# Tuning a nanobody against the mRNA interferase MazF

Target, MazF: MRRGQVWRIPTVGRERTVLVVGADEVTALYGQALCVVVHEPGAFPESLVTVPLTEPVQGVVGVPDVAGFRQARFDHGKLLGRVDTDTMERVEIALRAILEL

Starting nanobody: EVQLVESGGGLVQAGGSLRLSCAASGSVLSGGNVGWYRQAPGKQRVVVASIYFLNFIVYSNSVKGRFTISRDNAKNTVYLQMNSLKPEDTAVYYCWLRVSGEDEYWGQGTQVTVSS

Predicted structure:
Amino acid sequence: MRRGQVWRIPTVGRERTVLVVGADEVTALYGQALCVVVHEPGAFPESLVTVPLTEPVQGVVGVPDVAGFRQARFDHGKLLGRVDTDTMERVEIALRAILEL
Amino acid sequence: EVQLVESGGGLVQAGGSLRLSCAASGSVLSGGNVGWYRQAPGKQRVVVASIYFLNFIVYSNSVKGRFTISRDNAKNTVYLQMNSLKPEDTAVYYCWLRVSGEDEYWGQGTQVTVSS
């Protein structure tokens, strides 16, 4: 799993769609990817911390819904594609905003 | 090891109100991500309202302005106040917790049924 990729992965109680935001070198070193969760289309209103997604799937990125997911989740998951550069930049802006960076 | 127990579900007429409670074992709610999801028949659980780290609160579009999530750290309990209920709100409501990393916990669910 690599930064900018969107995966469907098995989690407890449901499948989740996640966007990898962690640095590739850190992901490789620790065997976990820092991700933000992508929720159903229209799940949240657009805001500074919620970013609409149209490809590779339709949804809403809930940037405060961030977690580290282990390699094993991705081994049983499906790569759906990558977000475009503009969408990734909006997610990065939201991450900086919630962390005051 | 973490247990979540929901209560407060039931049958209510449209326009009515319910308050859901979720009690957690241990002191895990104060530092974790907590929320409410719901599942209608034949669908996956979808987010209703969540409190994330630093107390970021997010509501789904379908409930914004009608539902209020809150947390009482002293009681290790999260609440969902549901006002102006609609038949479309009929679902099993699940308490959700994510602690550090990817460890997630779900309650057993409580049925909410809104009659017209």

The site on MazF has several kinds of surface. Pro64 and Ile98 form a nonpolar patch under the nanobody's CDR2 loop, with Phe44 close by. Arg16, Asp65, Arg70 and Arg73 present charges to CDR3, while the binder's framework rests along target residues 12–16 and 39–45. Each chain is numbered sequentially, so no antibody numbering scheme applies.

All structures and binding outcomes here are computed, not measured. Each mutant is made from, and compared with, the best design so far, called the incumbent. Mutations always refer to the binder.

## CDR3 and the charged surface

Arg98Tyr/Glu104Asn sends computed binding sharply down. In the incumbent, CDR3's Arg98 forms a salt bridge with the target's Asp65, despite lying near the like-charged Arg16, and the binder's Glu104 pairs with that same Arg16. The mutant has no reliably modelled position on the target. Neutralizing both charges probably costs more than relieving the repulsion gains.

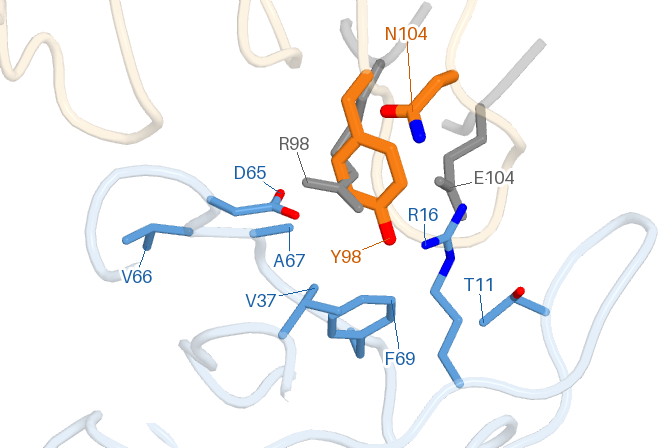
Arg98Tyr/Glu104Asn near MazF's Arg16, Asp65 and Ala67, with old side chains gray, new ones orange and target residues blue. Each close-up shows one of several predicted models, with close polar atoms joined by dashes; the description keeps to bonds found in a majority of the models.

With Val28Thr/Arg98Gln/Glu102Asp, computed binding also falls a long way. Position 28, in CDR1, has no lasting contact either way. Asp102 keeps the glutamate's salt bridges to the target's Arg70 and Arg73, though it leaves Phe69. Gln98 only grazes Asp65, and several framework hydrogen bonds disappear. The missing charge at 98 is a plausible cause, but is not isolated.

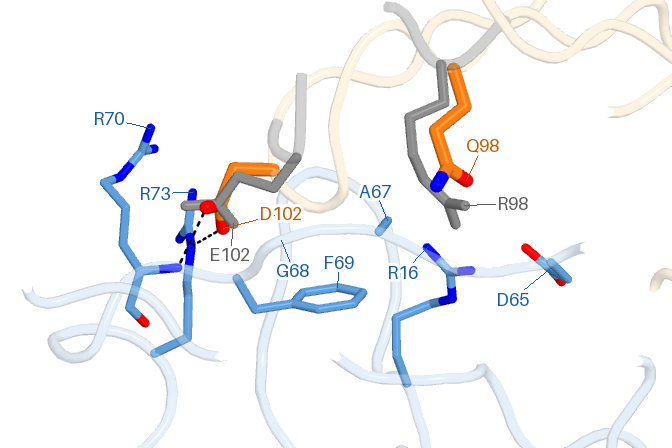
Glu102Asp and Arg98Gln beside the target's Asp65, Arg70 and Arg73.

## The CDR2 aromatics and neighboring CDR3 positions

Phe56Tyr alone brings a large drop in computed binding. The CDR2 phenylalanine lies against the target's Pro64 and Ile98, whereas tyrosine keeps only Pro64. The binder's Asn61 also loses its hydrogen bond to the target's Phe44 backbone. The added hydroxyl seems too polar or too long for this greasy spot.

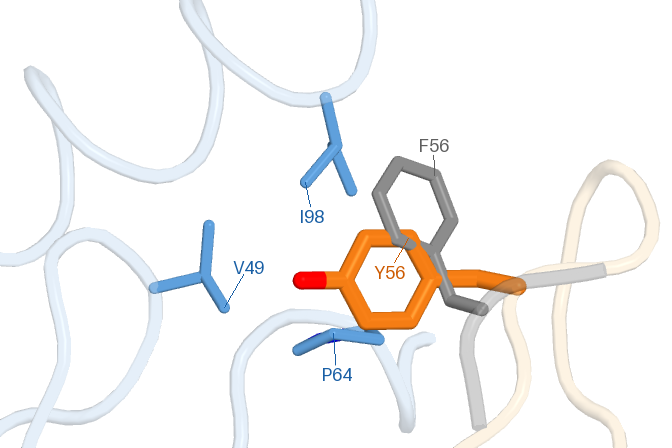
Phe56Tyr among the target's Val49, Pro64 and Ile98.

Gly101Phe leaves computed binding about level and is not kept. Glycine at this CDR3 position merely brushes the target's Ala67 and Gly68. Phenylalanine settles against both and makes a backbone hydrogen bond with Gly68. However, the binder's Phe53 slips off target Val66 and Glu102 stops packing against target Arg73, so gains and losses may cancel.

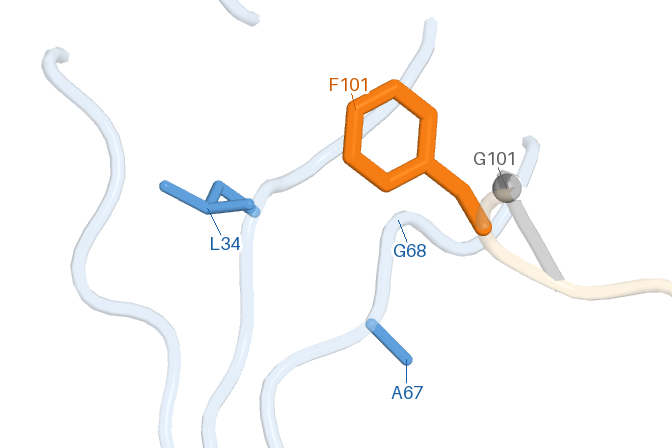
Gly101Phe next to the target's Leu34, Ala67 and Gly68.

Under Tyr59Arg/Gly101Ala, computed binding goes down steeply, and the model cannot place the binder with confidence. The original Tyr59, in CDR2, only skims the target's Ala43, Phe44 and Pro45, so its contacts explain little. Since position 101 has accepted a much larger residue, suspicion leans toward the arginine.

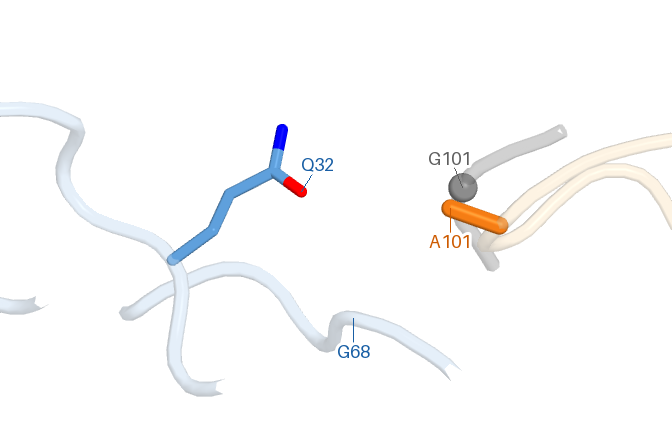
Gly101Ala near the target's Gln32 and Gly68.

Tyr52Asn/Arg98Gln lowers computed binding greatly, leaving no dependable model of the complex. In the incumbent, CDR2's Tyr52 covers the target's Pro64 and donates a hydrogen bond to Asp65, the acid that the binder's Arg98 also holds. Replacing both with neutral amides probably leaves that aspartate poorly partnered.

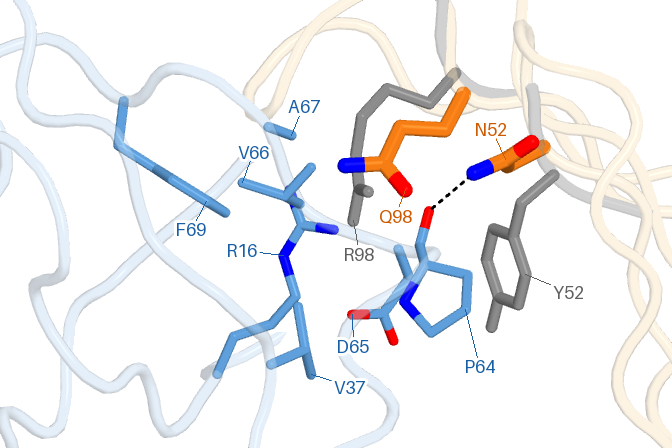
Arg98Gln and Tyr52Asn around the target's Pro64, Asp65 and Ala67.

Computed binding drops heavily with Phe53Met. The CDR2 ring spans the target's Pro64, Val66 and Ile98, but methionine reaches only Pro64. Contacts shift elsewhere too, with framework Val47 coming away from target His39 and Phe44. Both side chains are nonpolar, which suggests that the ring's broad, rigid shape matters.

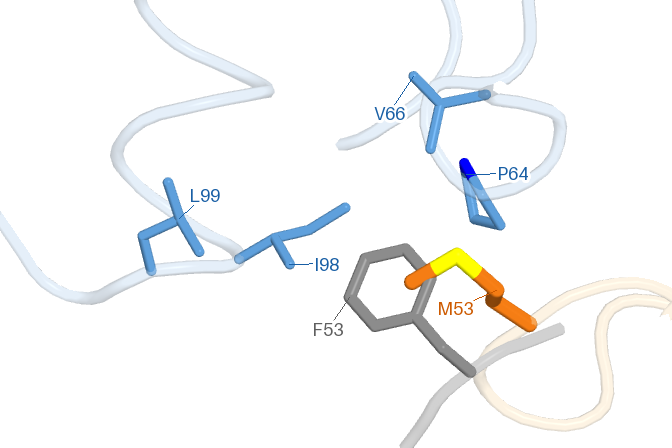
Phe53Met facing the target's Pro64, Val66 and Ile98.

Phe56Pro/Tyr59Phe takes computed binding far below the incumbent's, and the binding geometry becomes uncertain. Proline removes the ring that touches the target's Pro64 and Ile98, and it constrains the backbone. That looks more disruptive than deleting the hydroxyl of the peripheral Tyr59, although the two are not tested separately.

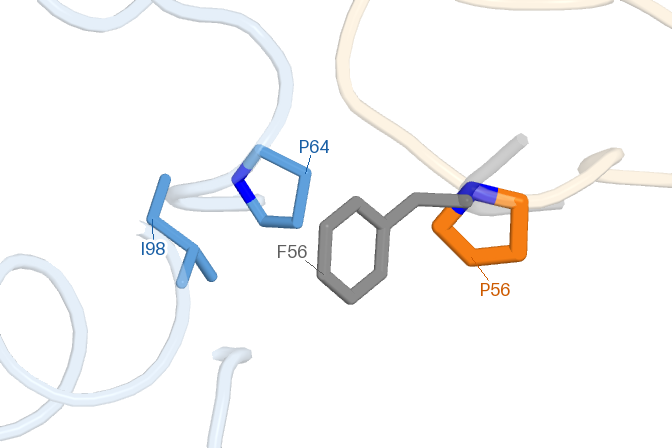
Phe56Pro beside the target's Pro64 and Ile98.

## Salt bridges and nonpolar contacts across both loops

Arg98Glu/Glu102Asp/Glu104Asp produces a steep fall in computed binding, with no trustworthy docked arrangement. Two mutations shorten the acids that meet the target's arginines, while the other reverses the charge facing its Asp65. Glu98 might suit the nearby target Arg16, but repulsion from Asp65 could outweigh that.

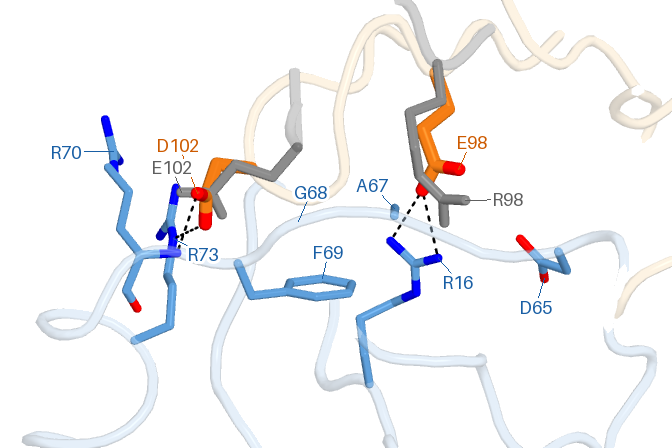
Glu102Asp and Arg98Glu near the target's Arg16, Asp65, Arg70 and Arg73.

For Tyr52Phe/Tyr59Leu/Arg98Pro, computed binding is far down, and the model settles on no clear complex. The mutant lacks both the hydroxyl and the positive charge that engage the target's Asp65. Proline may also distort the base of CDR3, and the contribution of Leu59 is unknown.

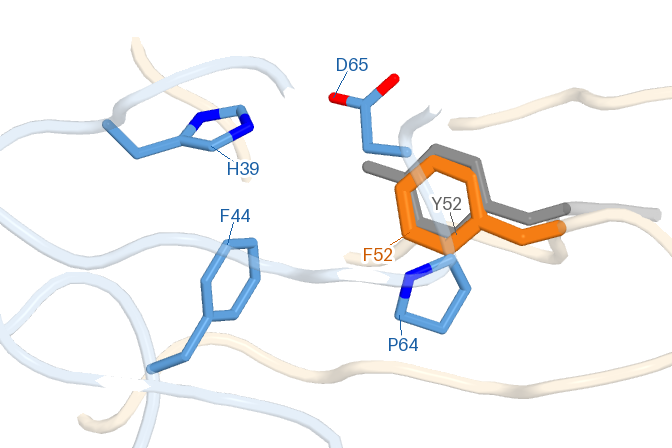
Tyr52Phe among the target's His39, Phe44, Pro64 and Asp65.

Val58Ala/Glu104Ser cuts computed binding severely and leaves the binder's placement unresolved. In the incumbent, CDR2's Val58 leans on the target's Phe44, and Glu104 pairs with target Arg16. Alanine offers less nonpolar surface and serine has no charge, so either loss could be responsible.

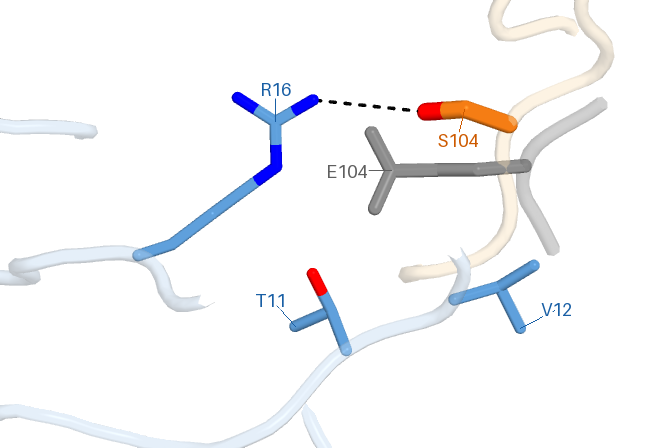
Glu104Ser near the target's Thr11, Val12 and Arg16.

Tyr52Phe/Arg98Met/Glu102Asp pushes computed binding a long way down. Phe52 still sits on the target's Pro64 and Asp65 but makes no hydrogen bond, and Met98 hardly reaches Asp65. Asp102 retains its salt bridges while losing the hydrogen bonds to the target's backbone. Framework Trp106 also releases target Val12. Methionine has much of arginine's length, which hints that position 98 needs the charge itself.

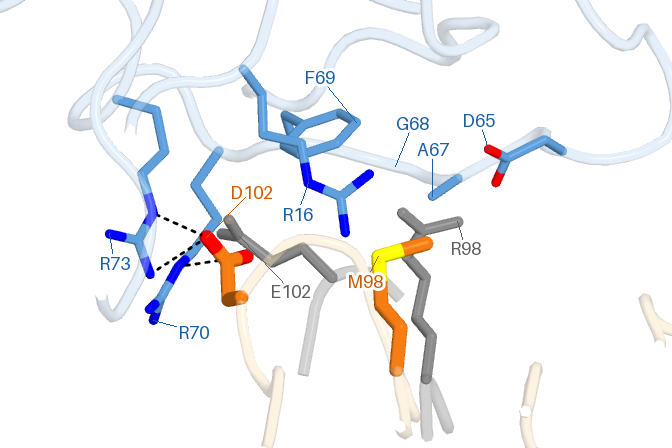
Glu102Asp and Arg98Met with the target's Asp65, Arg70 and Arg73.

A large decline in computed binding follows Phe56Val/Trp96Asp/Glu102Trp, and no convincing complex emerges. Valine shortens the side chain facing the target's Pro64 and Ile98, and Trp102 cannot form salt bridges with its Arg70 and Arg73. The binder's Trp96 has only fleeting contact with target Arg16 and Asp65, but an acid there could add repulsion from the latter.

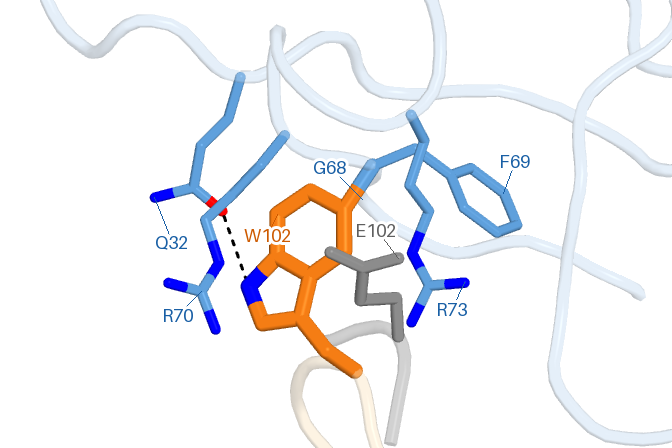
Glu102Trp beside the target's Phe69, Arg70 and Arg73.

With Tyr52Met/Leu54Asn/Glu104Ser, computed binding sinks far below the incumbent's, and the binder's orientation is in doubt. The mutations remove the ring over the target's Pro64, put a polar group at the edge of its Ile98, and take the countercharge away from its Arg16. Each could hurt, and this mutant cannot tell them apart.

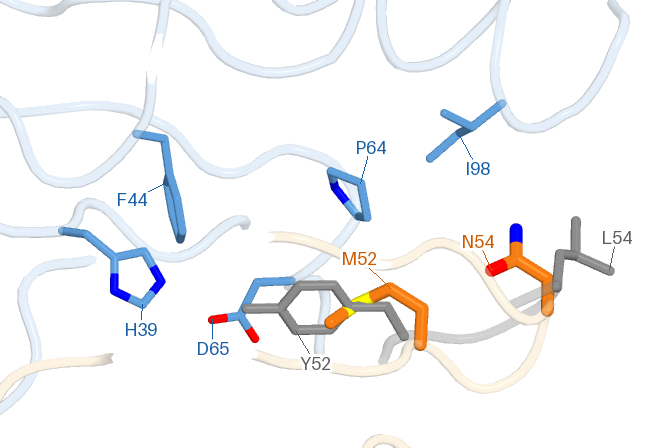
Tyr52Met and Leu54Asn near the target's Pro64, Asp65 and Ile98, with the mutant laid onto the incumbent's pose.

Ser100Thr/Glu102Asp raises computed binding, and this mutant becomes the incumbent. Neither serine nor threonine at CDR3 position 100 holds a steady contact. Asp102 preserves the glutamate's interactions with the target's Gly68, Phe69, Arg70 and Arg73, and the binder's Asp103 gains a salt bridge to Arg70. The loop may now fit the arginines more closely, though neither mutation can take sole credit. The earlier Asp102 mutants all lacked the binder's Arg98, which may explain their different outcomes.

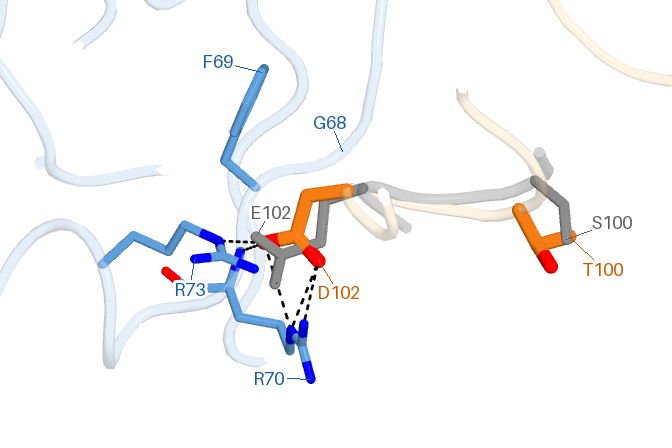
Glu102Asp and Ser100Thr by the target's Gly68, Phe69, Arg70 and Arg73.

## The nonpolar patch around MazF's Pro64

Computed binding goes up with Val58Leu, which is carried forward. Valine touches only the target's Phe44, while the longer leucine also reaches Thr50, Gly62 and Pro64. It probably fills space that valine leaves empty. CDR3 adjusts as well: the backbone hydrogen bond with target Gly68 passes from Asp102 to Gly101, and Asp103 loses its salt bridge. The net gain belongs to this single mutation.

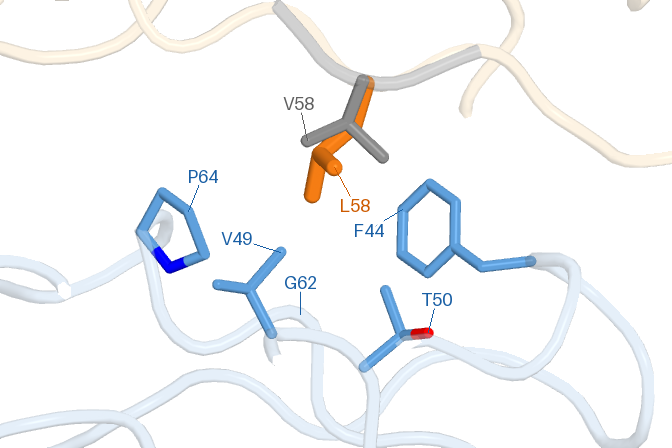
Val58Leu among the target's Phe44, Thr50, Gly62 and Pro64.

Phe56Leu makes no clear difference to computed binding, so phenylalanine stays. Leucine contacts the target's Pro64 and Ile98 just as the ring does. Taken with the tyrosine result, this suggests that position 56 needs a fully nonpolar side chain that can touch both, but not necessarily an aromatic one.

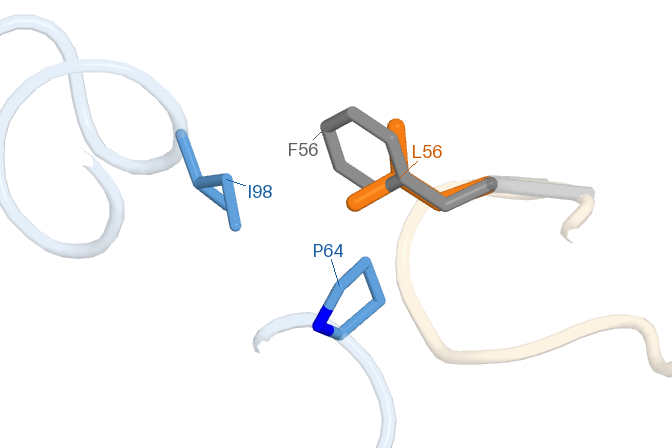
Phe56Leu against the target's Pro64 and Ile98.

## CDR1 and the CDR3 tip

Gly32His/Asn33Ser/Gly101Phe moves computed binding up and replaces the incumbent. Neither new CDR1 residue makes sustained contact with MazF. Phe101 rests against the target's Gln32, while the binder's Asp102 takes back the backbone bond with Gly68 and engages Arg73 more fully. The binder's Tyr52 loses its hydrogen bond to target Asp65, so that bond appears dispensable here. Gly101Phe alone was neutral in the starting design, so the gain may depend on the CDR1 changes or on mutations already adopted.

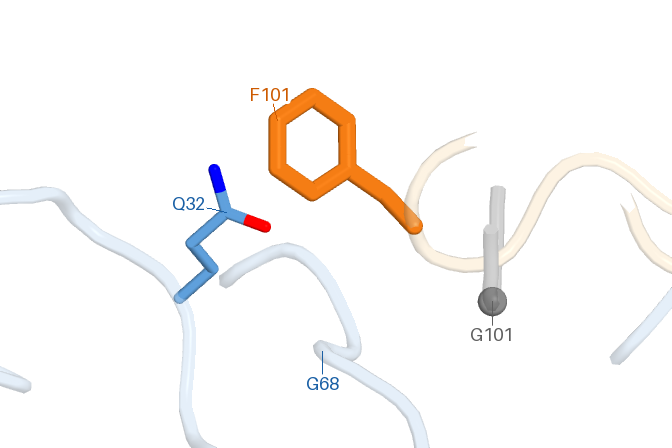
Gly101Phe near the target's Gln32 and Gly68, with the previous binder laid onto the new pose.

Thr100Gly/Phe101Ile holds computed binding roughly steady, and the incumbent remains. Glycine gives up the threonine's faint contact with the target's Arg70. Isoleucine keeps target Gln32 and adds Gly68, Phe69 and Arg70. The wider contact brings no evident benefit, perhaps because glycine makes the loop more flexible.

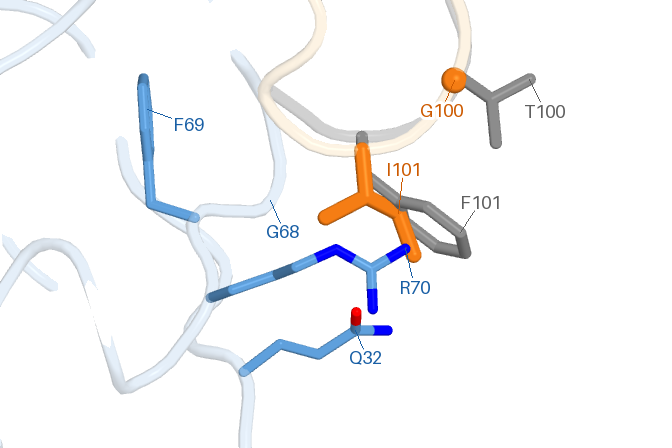
Phe101Ile and Thr100Gly alongside the target's Gln32, Gly68, Phe69 and Arg70.

## What MazF wants from a binder

The best design carries Gly32His/Asn33Ser/Val58Leu/Ser100Thr/Gly101Phe/Glu102Asp. Its computed binding is far above that of the starting nanobody, and its interface is modelled with confidence.

Final nanobody: EVQLVESGGGLVQAGGSLRLSCAASGSVLSGHSVGWYRQAPGKQRVVVASIYFLNFILYSNSVKGRFTISRDNAKNTVYLQMNSLKPEDTAVYYCWLRVTFDDEYWGQGTQVTVSS

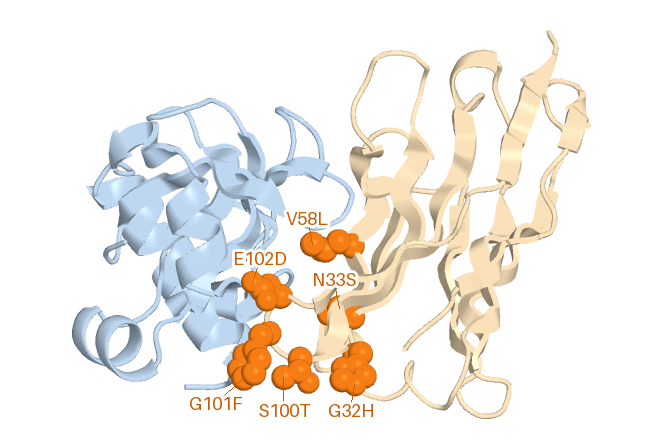
The final complex, with MazF pale blue, the binder pale orange and side chains that differ from the start shown as orange spheres.

In CDR2, the predictions favor close nonpolar coverage of the target's Phe44, Pro64, Val66 and Ile98. That means phenylalanine at binder position 53, phenylalanine or leucine at 56, and leucine at 58. Tyr52 is worth keeping, although it was only ever replaced alongside other residues.

In CDR3, they favor matched charges: Arg98 for the target's Asp65, Glu104 for its Arg16, and Asp102 for its Arg70 and Arg73, with Asp103 again pairing with Arg70 in the final model. This evidence comes from combined mutations, but every mutant that changes binder position 98 or 104 fares much worse. Position 101 is more tolerant and accepts a bulky nonpolar side chain. Framework residues Tyr37, Arg45, Val47, Asn61 and Trp106 also support the modelled interface, but were never varied.

The predictions argue against adding a hydroxyl to the ring at 56, trading the ring at 53 for a flexible chain, or removing the charges that face the target's Asp65 and arginines.